# Editing an antibody Fv against PtsN

The site on PtsN, the PTS IIA-like nitrogen regulatory protein of Gammaproteobacteria, posed a mixed chemical problem. Exposed leucines and isoleucines lay among acidic and basic side chains and open loop backbone, so a binder had to cover nonpolar surface without leaving polar groups buried and unpaired.

Target sequence: MKLANLLSPDCTICAAPGNSKKNILEQISVLAANKISTSSAKELLNDLIDREKLSSTGIGKGIAIPHSKIDNTEQPVAVLITTDKAVDFDAIDNKPVDIFFALFVPEDSCQQHLETLASVAKYFSDKDNSKNVRRCTSADQLYRLVANG

Starting Fv: VH: DVQLQESGPSLVKPSQTLSLTCSVTGDSITSDKWSWIRKFPGNRLEYMGYVSYSGRTSYNPSLKSRISITRDTSKNQYYLDLNSVTTEDTATYYCANFALGYWGQGTLVTVSA VL: DIVLTQSPATLSVTPGNSVSLSCRASQSVFFYLHWYQQKSHESPRLLIKAARNRMSGIPSRFSGSGSGTDFTLSINSVETEDFGMYFCQQFILSIFTFGGGTKLEIK

Folding the sequences together gives this model.
């Protein structure tokens, strides 16, 4: 699986303020809205919040994979944020989250992206990968690390 | 407390459109996404789709060509239209919120000549 | 398409005994699986959220376990009020599908 096909530099933030669960979802939505013409940032945020209500997308080890569906005329969009402080995210292991990889996928291609979610979870759960990700000091460094890994 | 109530005909002829209403009380329809689910005589459940607070919809691919879910925010209601029904569409139809924590009581719709 | 296969289709049990109901997914759904109970003439009731989290008001004799593709709902010391249908439901990527159900009935 190639994360470079989904992620762009302008949807990558390193060391973002880690204030709250809602604030992180807001930051994700604002970035994604620059790539998604059929939805506003507010609509994208509401979709992420609704998904969290089913269960947290915090998968443990400080990692969350927020996700939602977008219009079939869009291309898939990924957003990568690392935070300066880990955020309470109701993760399954009850530990706070500092790595957020969000995925917005067209309705009709959701089945095709099940492997993408699994690959992202595997990549960030690897101890060496997550260590290197957390050591990044700039968005460009973070993007290059993840896109080339 | 959120309450949902299905209403509509209990009998529909083949090839016609099955139309149901869900009335929501205790919350505004604009504060959530709202679902339709059905249960077949063999006790199988099928998620049919939802309508969002903005009017955007998501449908089960097996129904996509025949289904429409709409809403009327002034009446605090949302609707199911299922076109070109056959006897295989005989089921109990439920309305529910997105998280499927609140369900209506269900309404049996029989498709028969 | 993700298929959820529940087994057994019917489970006959004497009240007081314990049972386990299986739900198997055709692909990994992580822990994004709910369990529902439906008694005769009632609407489905959410029992267990996200594989393991029992909903408020659900008796402690109900528990869920598993992740990935294999999930179990356990009922310790079945009571007469527990008879009915049990469904699993997955929600990965907000794509909702239900299993075929297990009927729990009195032996």
């Amino acid at each position: 699986m190639k994360l470079a096909n989904l992620l762009s530099p302008d949807c990558t933030i390193c060391a973002a303020p880690g204030n709250s669960k809602k604030n992180i979802l807001e930051q994700i939505s604002v970035l994604a809205a620059n790539k998604i013409s059929t939805s506003s940032a507010k609509e994208l945020l509401n979709d992420l919040i609704d998904r969290e209500k089913l269960s947290s997308t915090g998968i443990g080890k400080g990692i969350a994979i927020p996700h939602s569906k977008i219009d079939n005329t869009e291309q898939p969009v990924a957003v990568l944020i690392t935070t300066d402080k880990a955020v309470d995210f109701d993760a399954i292991d009850n530990k706070p989250v500092d790595i957020f990889f969000a995925l917005f996928v067209p309705e009709d291609s959701c089945q095709q992206h099940l492997e993408t979610l699994a690959s992202v979870a595997k990549y960030f759960s690897d101890k060496d990968n997550s260590k290197n990700v957390r050591r990044c000091t700039s968005a460009d460094q973070l993007y290059r690390l993840v896109a080339n890994g | 407390d959120v309450q949902l109530q299905e209403s509509g005909p209990s009998l529909v002829k083949p090839s016609q459109t099955l139309s149901l209403t869900c009335s929501v009380t205790g919350d505004s329809i604009t504060s959530d996404k709202w679902s339709w689910i059905r249960k077949f005589p063999g006790n199988r459940l099928e998620y049919m789709g939802y309508v969002s607070y903005s009017g955007r919809t998501s449908y089960n691919p097996s129904l996509k060509s025949r289904i429409s879910i709409t809403r009327d925010t002034s009446k605090n209601q949302y609707y199911l239209d299922l076109n070109s029904v056959t006897t295989e569409d005989t089921a109990t139809y439920y309305c529910a919120n997105f998280a499927l924590g609140y369900w209506g009581q269900g309404t049996l719709v029989t498709v028969s000549a | 398409d993700i298929v959820l296969t529940q087994s057994p289709a019917t489970l006959s049990v004497t009240p007081g005994n314990s049972v386990s109901l299986s739900c198997r997914a055709s692909q990994s759904v992580f822990f994004y699986l709910h369990w529902y109970q439906q008694k005769s003439h009632e609407s489905p009731r959410l029992l267990i959220k996200a594989a393991r989290n029992r909903m408020s008001g659900i008796p402690s004799r109900f528990s869920g376990s598993g992740s990935g593709t294999d999930f179990t709902l356990s009922i310790n010391s079945v009571e007469t009020e527990d008879f009915g249908m049990y469904f699993c439901q997955q929600f990965i990527l907000s794509i909702f599908t239900f299993g075929g159900g297990t009927k729990l009935e009195i032996k």

Structures and binding changes alike were predicted by computer, not measured in the lab. Numbering is sequential along each chain and follows no antibody scheme. Binder residues are marked heavy or light, and unmarked residues belong to the target.

## Heavy S58Y with light K49L/F91I

The mutant combining heavy S58Y with light K49L/F91I scored far below the starting design. Originally, heavy S58 in CDR-H2 hydrogen-bonded to K69 and E107, light K49 in the framework bonded to the backbone of K53, and light F91 in CDR-L3 lay against R51, L54 and S55. The mutant could not be placed reliably on the target, and no single edit could be blamed.

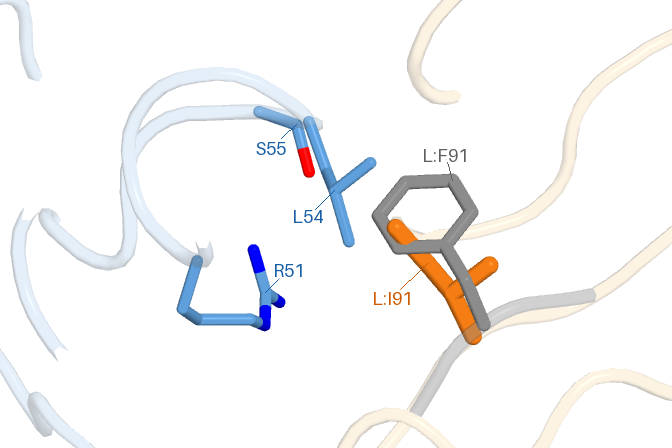
Light F91I beside target R51, L54 and S55, with the old side chain gray, the new one orange and target residues blue. The close-ups each come from a single predicted structure, whose polar contacts are dashed; a bond that most other predictions lack is treated as absent in the text.

## Light F31H

Light F31H, in CDR-L1, gave a predicted gain and became the current lead. Histidine rested on target I59 and I92, just as phenylalanine had, while heavy R56 picked up a hydrogen bond to S39 elsewhere. The unchanged packing did not explain the gain. Possibly a smaller, polar ring suited a loop surface that offered backbone groups as well as hydrocarbon.

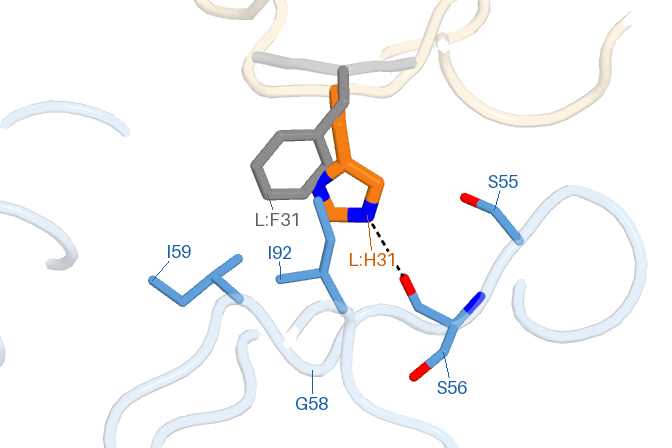
Light F31H with target S55, S56, G58, I59 and I92.

## Light I92L

Light I92L, in CDR-L3, was predicted to bind worse than the current lead. Isoleucine reached both L114 and L117 on a target helix, whereas leucine reached only L114. Hydrogen bonds from heavy R56 to S39 and from light R52 to the backbone of target I92 also disappeared. The two side chains are isomers, so the position of the branch probably mattered here.

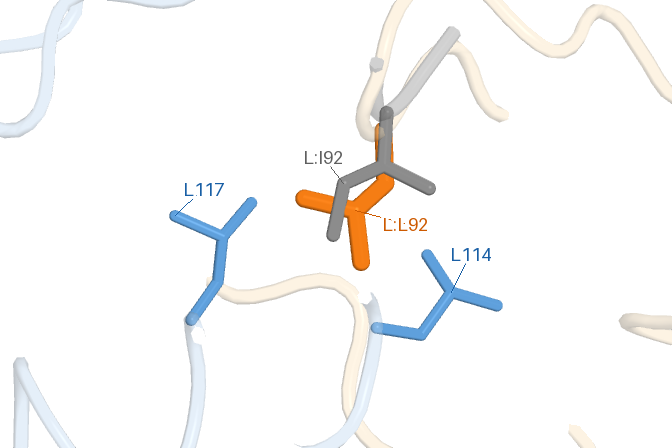
Light I92L next to target L114 and L117.

## Heavy K33L/S58F with light L93F

Heavy K33L/S58F with light L93F was computed to be strongly unfavorable. In CDR-H1, heavy K33 had formed salt bridges with D47 and D50, but leucine merely leaned on D50. Heavy F58 lay against K69 and E107 without serine's hydrogen bonds, and heavy K64 lost its salt bridge to D108.

In CDR-L3, light F93 kept leucine's contacts, added S68 and V105, and gained a backbone hydrogen bond with K69. The extra packing plausibly failed to pay for covering charged groups with nonpolar side chains, although the edits were not separated.

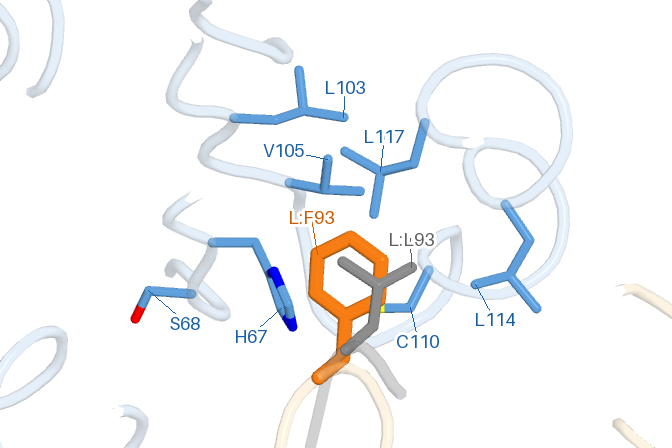
Light L93F among target H67, S68, V105, C110, L114 and L117.

## Light K49H

Light K49H produced a large predicted loss. Lysine had donated a hydrogen bond to the backbone of K53, and with histidine no dependable model of the complex emerged. Being shorter and mostly uncharged, histidine may have been unable to serve that carbonyl.

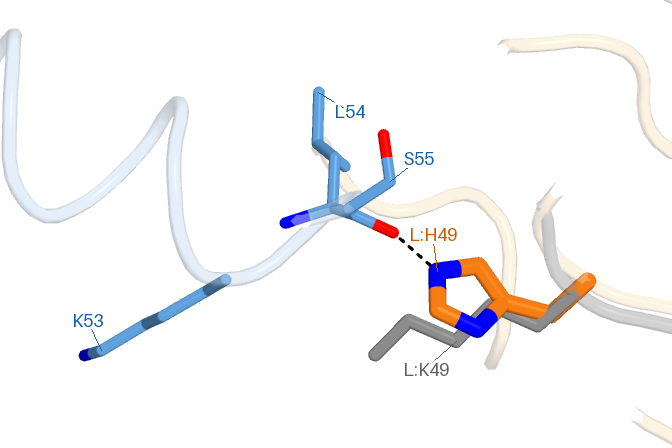
Light K49H near target K53, L54 and S55.

## Light F91L

The light F91L mutant scored below the current lead. Leucine held on to L54 but gave up the ring's contacts with R51 and S55. New hydrogen bonds from light Y32 and light H34 to the backbones of T57 and L54, respectively, did not compensate. An aromatic face can interact with arginine in a way leucine cannot, which suggested that R51 needed a partner.

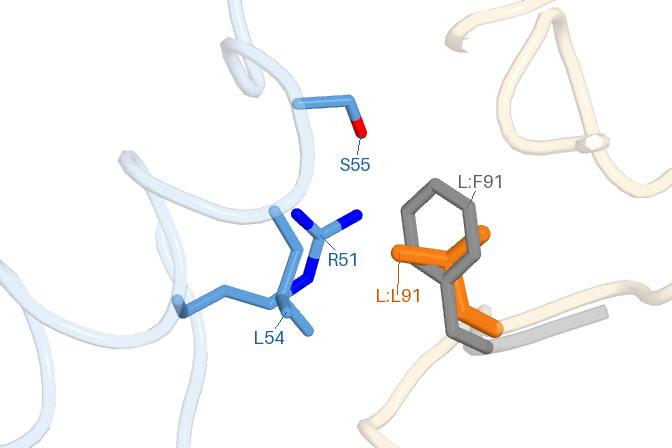
Light F91L with target R51, L54 and S55.

## Light K49Q

Light K49Q was predicted to bind far worse than the current lead, and its position on the target was uncertain. Glutamine can donate hydrogen bonds, yet it apparently could not stand in for lysine at the K53 backbone. Together with the histidine result, this pointed to a need for lysine's reach, its charge, or both.

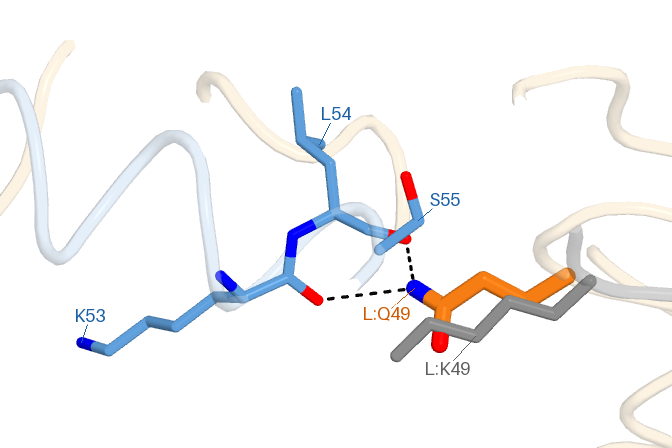
Light K49Q near target K53, L54 and S55.

## Heavy S58A

A large predicted loss followed from heavy S58A. Removing the hydroxyl eliminated the hydrogen bonds to K69 and E107 and left alanine only grazing E107. Light R52 also lost its bond to the backbone of target I92. This edit isolated a position previously changed only in combinations, and it implied that a small hydroxyl side chain suited this pair of opposite charges.

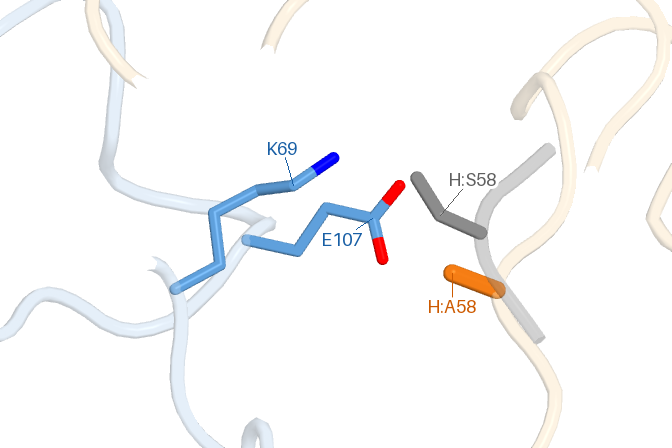
Heavy S58A beside target K69 and E107.

## Light H31Q

Light H31Q scored far below the current lead. Histidine had sat against target I59 and I92, while the glutamine mutant gave no trustworthy binding geometry. Since phenylalanine had also been accommodated here, a flat ring seemed to supply something that a flexible polar chain could not.

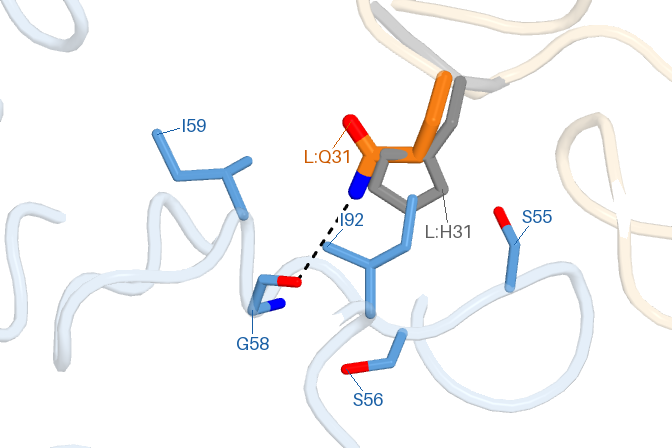
Light H31Q with target S55, S56, G58, I59 and I92.

## Heavy Y50V/Y53F with light H31W

Combining heavy Y50V/Y53F with light H31W was computed to be highly unfavorable. In the current lead's CDR-H2, heavy Y50 only brushed K69, while heavy Y53 contacted N46 and D50 and hydrogen-bonded to the latter. The mutant's placement was too uncertain to read contacts from. Losing the heavy Y53 hydroxyl, shrinking heavy Y50 or crowding target I59 and I92 with tryptophan could each have contributed.

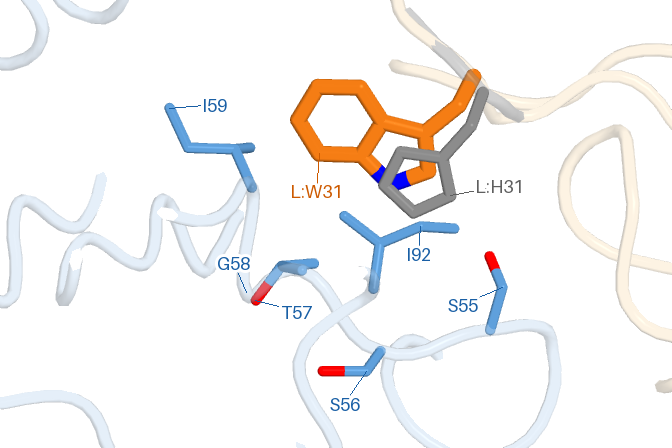
Light H31W among target S55, S56, T57, G58, I59 and I92.

## Light Y32F

Light Y32F, in CDR-L1, was predicted to bind better and joined light F31H in the current lead. Tyrosine had packed against H67 alone, whereas phenylalanine also met T57 and I65. Without a hydroxyl needing water or a partner, the ring could presumably settle more closely into this patch.

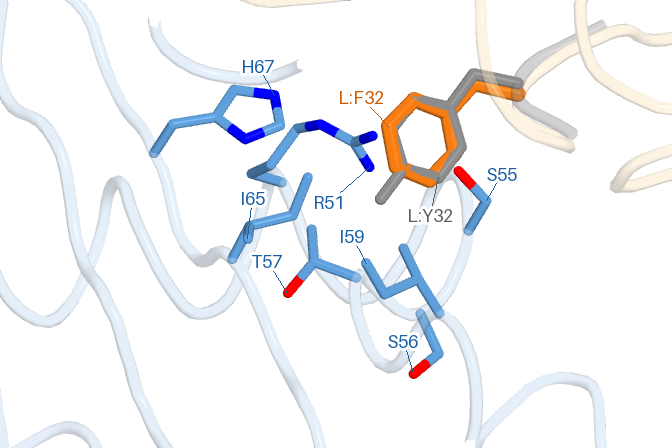
Light Y32F with surrounding target residues, including T57, I65 and H67.

## Heavy Y53W/F98L with light F32I

Heavy Y53W/F98L with light F32I brought a large predicted loss. Heavy W53 extended tyrosine's contact with N46 to E43 and D50 and hydrogen-bonded to D47, but heavy K33 lost its salt bridge to D47. In CDR-H3, heavy F98 had covered D50 and L54, whereas leucine scarcely reached L54. Light I32 likewise gave up the ring's packing and only skimmed R51 and H67. Removing both phenyl rings was a plausible cause, though the tryptophan could not be cleared.

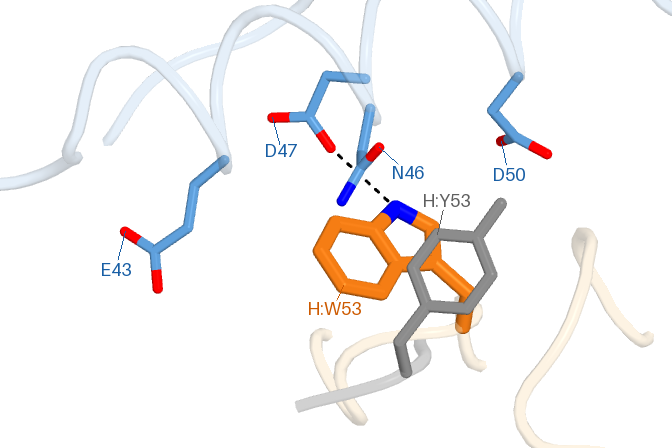
Heavy Y53W beside target E43, N46, D47 and D50.

## Heavy F98Y with light Q27Y/F91D

The mutant carrying heavy F98Y and light Q27Y/F91D scored above the current lead, and all three edits were carried forward. Heavy Y98 kept a ring on D50 and L54, and neighboring heavy A99 gained contact with L54. In CDR-L1, light Y27 rested on L114, which glutamine had hardly reached. Light D91 stayed against L54 and replaced phenylalanine's packing on R51 with a salt bridge.

That exchange fitted the earlier inference about R51: leucine had abandoned the arginine, while aspartate engaged it through charge. The gain, however, could be credited only to the three edits together.

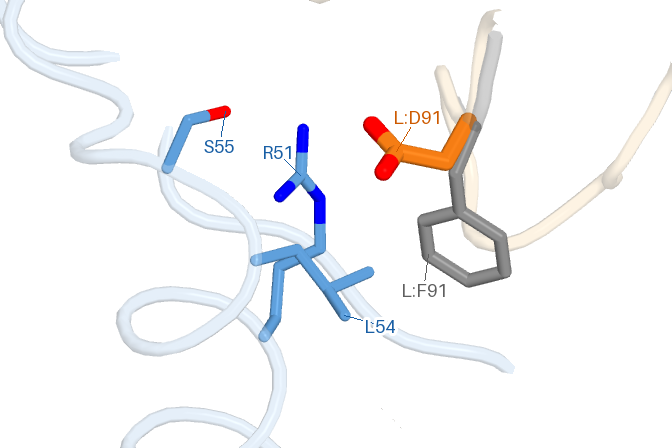
Light F91D with target R51, L54 and S55.

## Light F30M

Light F30M, in CDR-L1, left predicted binding about the same and was not kept. Methionine preserved the contacts with I65, L117 and A121 but not I59. Elsewhere, light K49 gained contact with S55 and light D91 a backbone hydrogen bond with R51, while light R52 stopped packing against target I92. This nonpolar patch appeared to accept a flexible side chain as readily as a ring.

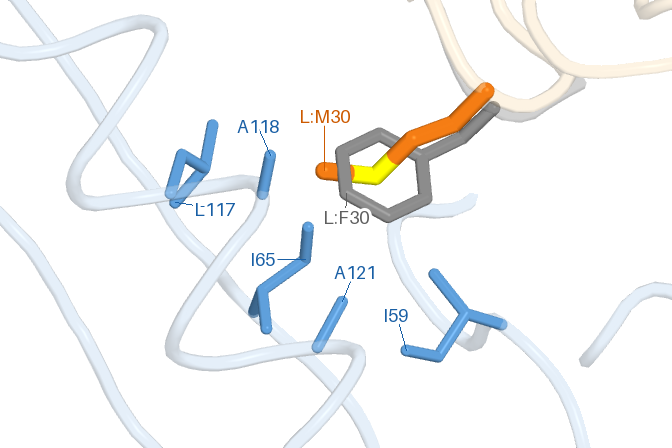
Light F30M among target I59, I65, L117, A118 and A121.

## Light I92L in the new background

Made on the updated lead, light I92L scored about level with it and was not adopted. Leucine again kept L114 and lost L117, but this time light D91 gained a backbone hydrogen bond with R51 and no other contacts were lost. The earlier penalty therefore seemed to depend on the surrounding residues.

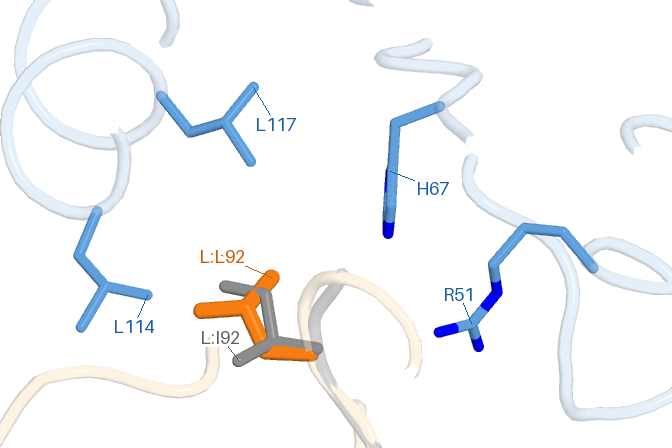
Light I92L with target R51, H67, L114 and L117.

## Heavy S31Q

Heavy S31Q, in CDR-H1, was computed to be roughly neutral, so the current lead stood. Serine had made only glancing contact with K53, and glutamine found no consistent partner, as might be expected at the rim of an interface. Heavy A99 lost its contact with L54 at no evident cost.

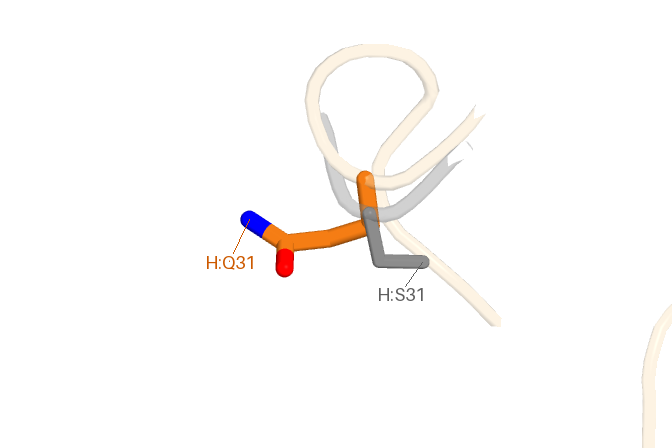
Heavy S31Q, with no target residue near enough to be drawn.

## The resulting design and what PtsN wanted

The best design carried heavy F98Y and light Q27Y/F31H/Y32F/F91D. It was predicted to bind far better than the start, with a confidently modelled interface.

Final Fv: VH: DVQLQESGPSLVKPSQTLSLTCSVTGDSITSDKWSWIRKFPGNRLEYMGYVSYSGRTSYNPSLKSRISITRDTSKNQYYLDLNSVTTEDTATYYCANYALGYWGQGTLVTVSA VL: DIVLTQSPATLSVTPGNSVSLSCRASYSVFHFLHWYQQKSHESPRLLIKAARNRMSGIPSRFSGSGSGTDFTLSINSVETEDFGMYFCQQDILSIFTFGGGTKLEIK

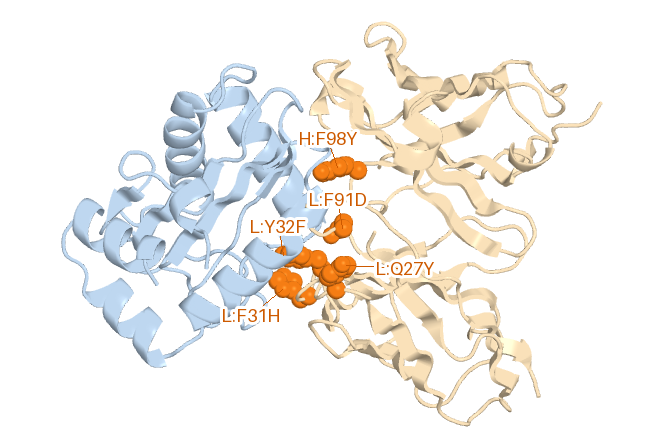
The whole final complex, with the target pale blue, the binder pale orange and side chains that differ from the start as orange spheres.

The predictions favored nonpolar coverage supplied mainly by the light chain. Light Y27, light I92 and light L93 gathered around L114, and light F30, for which methionine also served, covered I65, L117 and A121. Rings of modest size were preferred nearby: histidine at light 31, which in the final model also hydrogen-bonded to the S56 backbone, and phenylalanine at light 32 against T57, I65 and H67. A ring at heavy 98 over D50 and L54 also looked useful, though the evidence came only from combined edits.

Around that packing, the predictions favored specific polar partners: lysine at light 49 for the K53 backbone, serine at heavy 58 for K69 and E107, and a residue at light 91 able to engage R51, such as aspartate or phenylalanine. Heavy K33 paired with D47 and D50, but was never edited alone. The changes to avoid, by these predictions, were removing those partners and trading interface rings for leucine, isoleucine or glutamine. Added bulk elsewhere did not rescue the mutants that made such changes.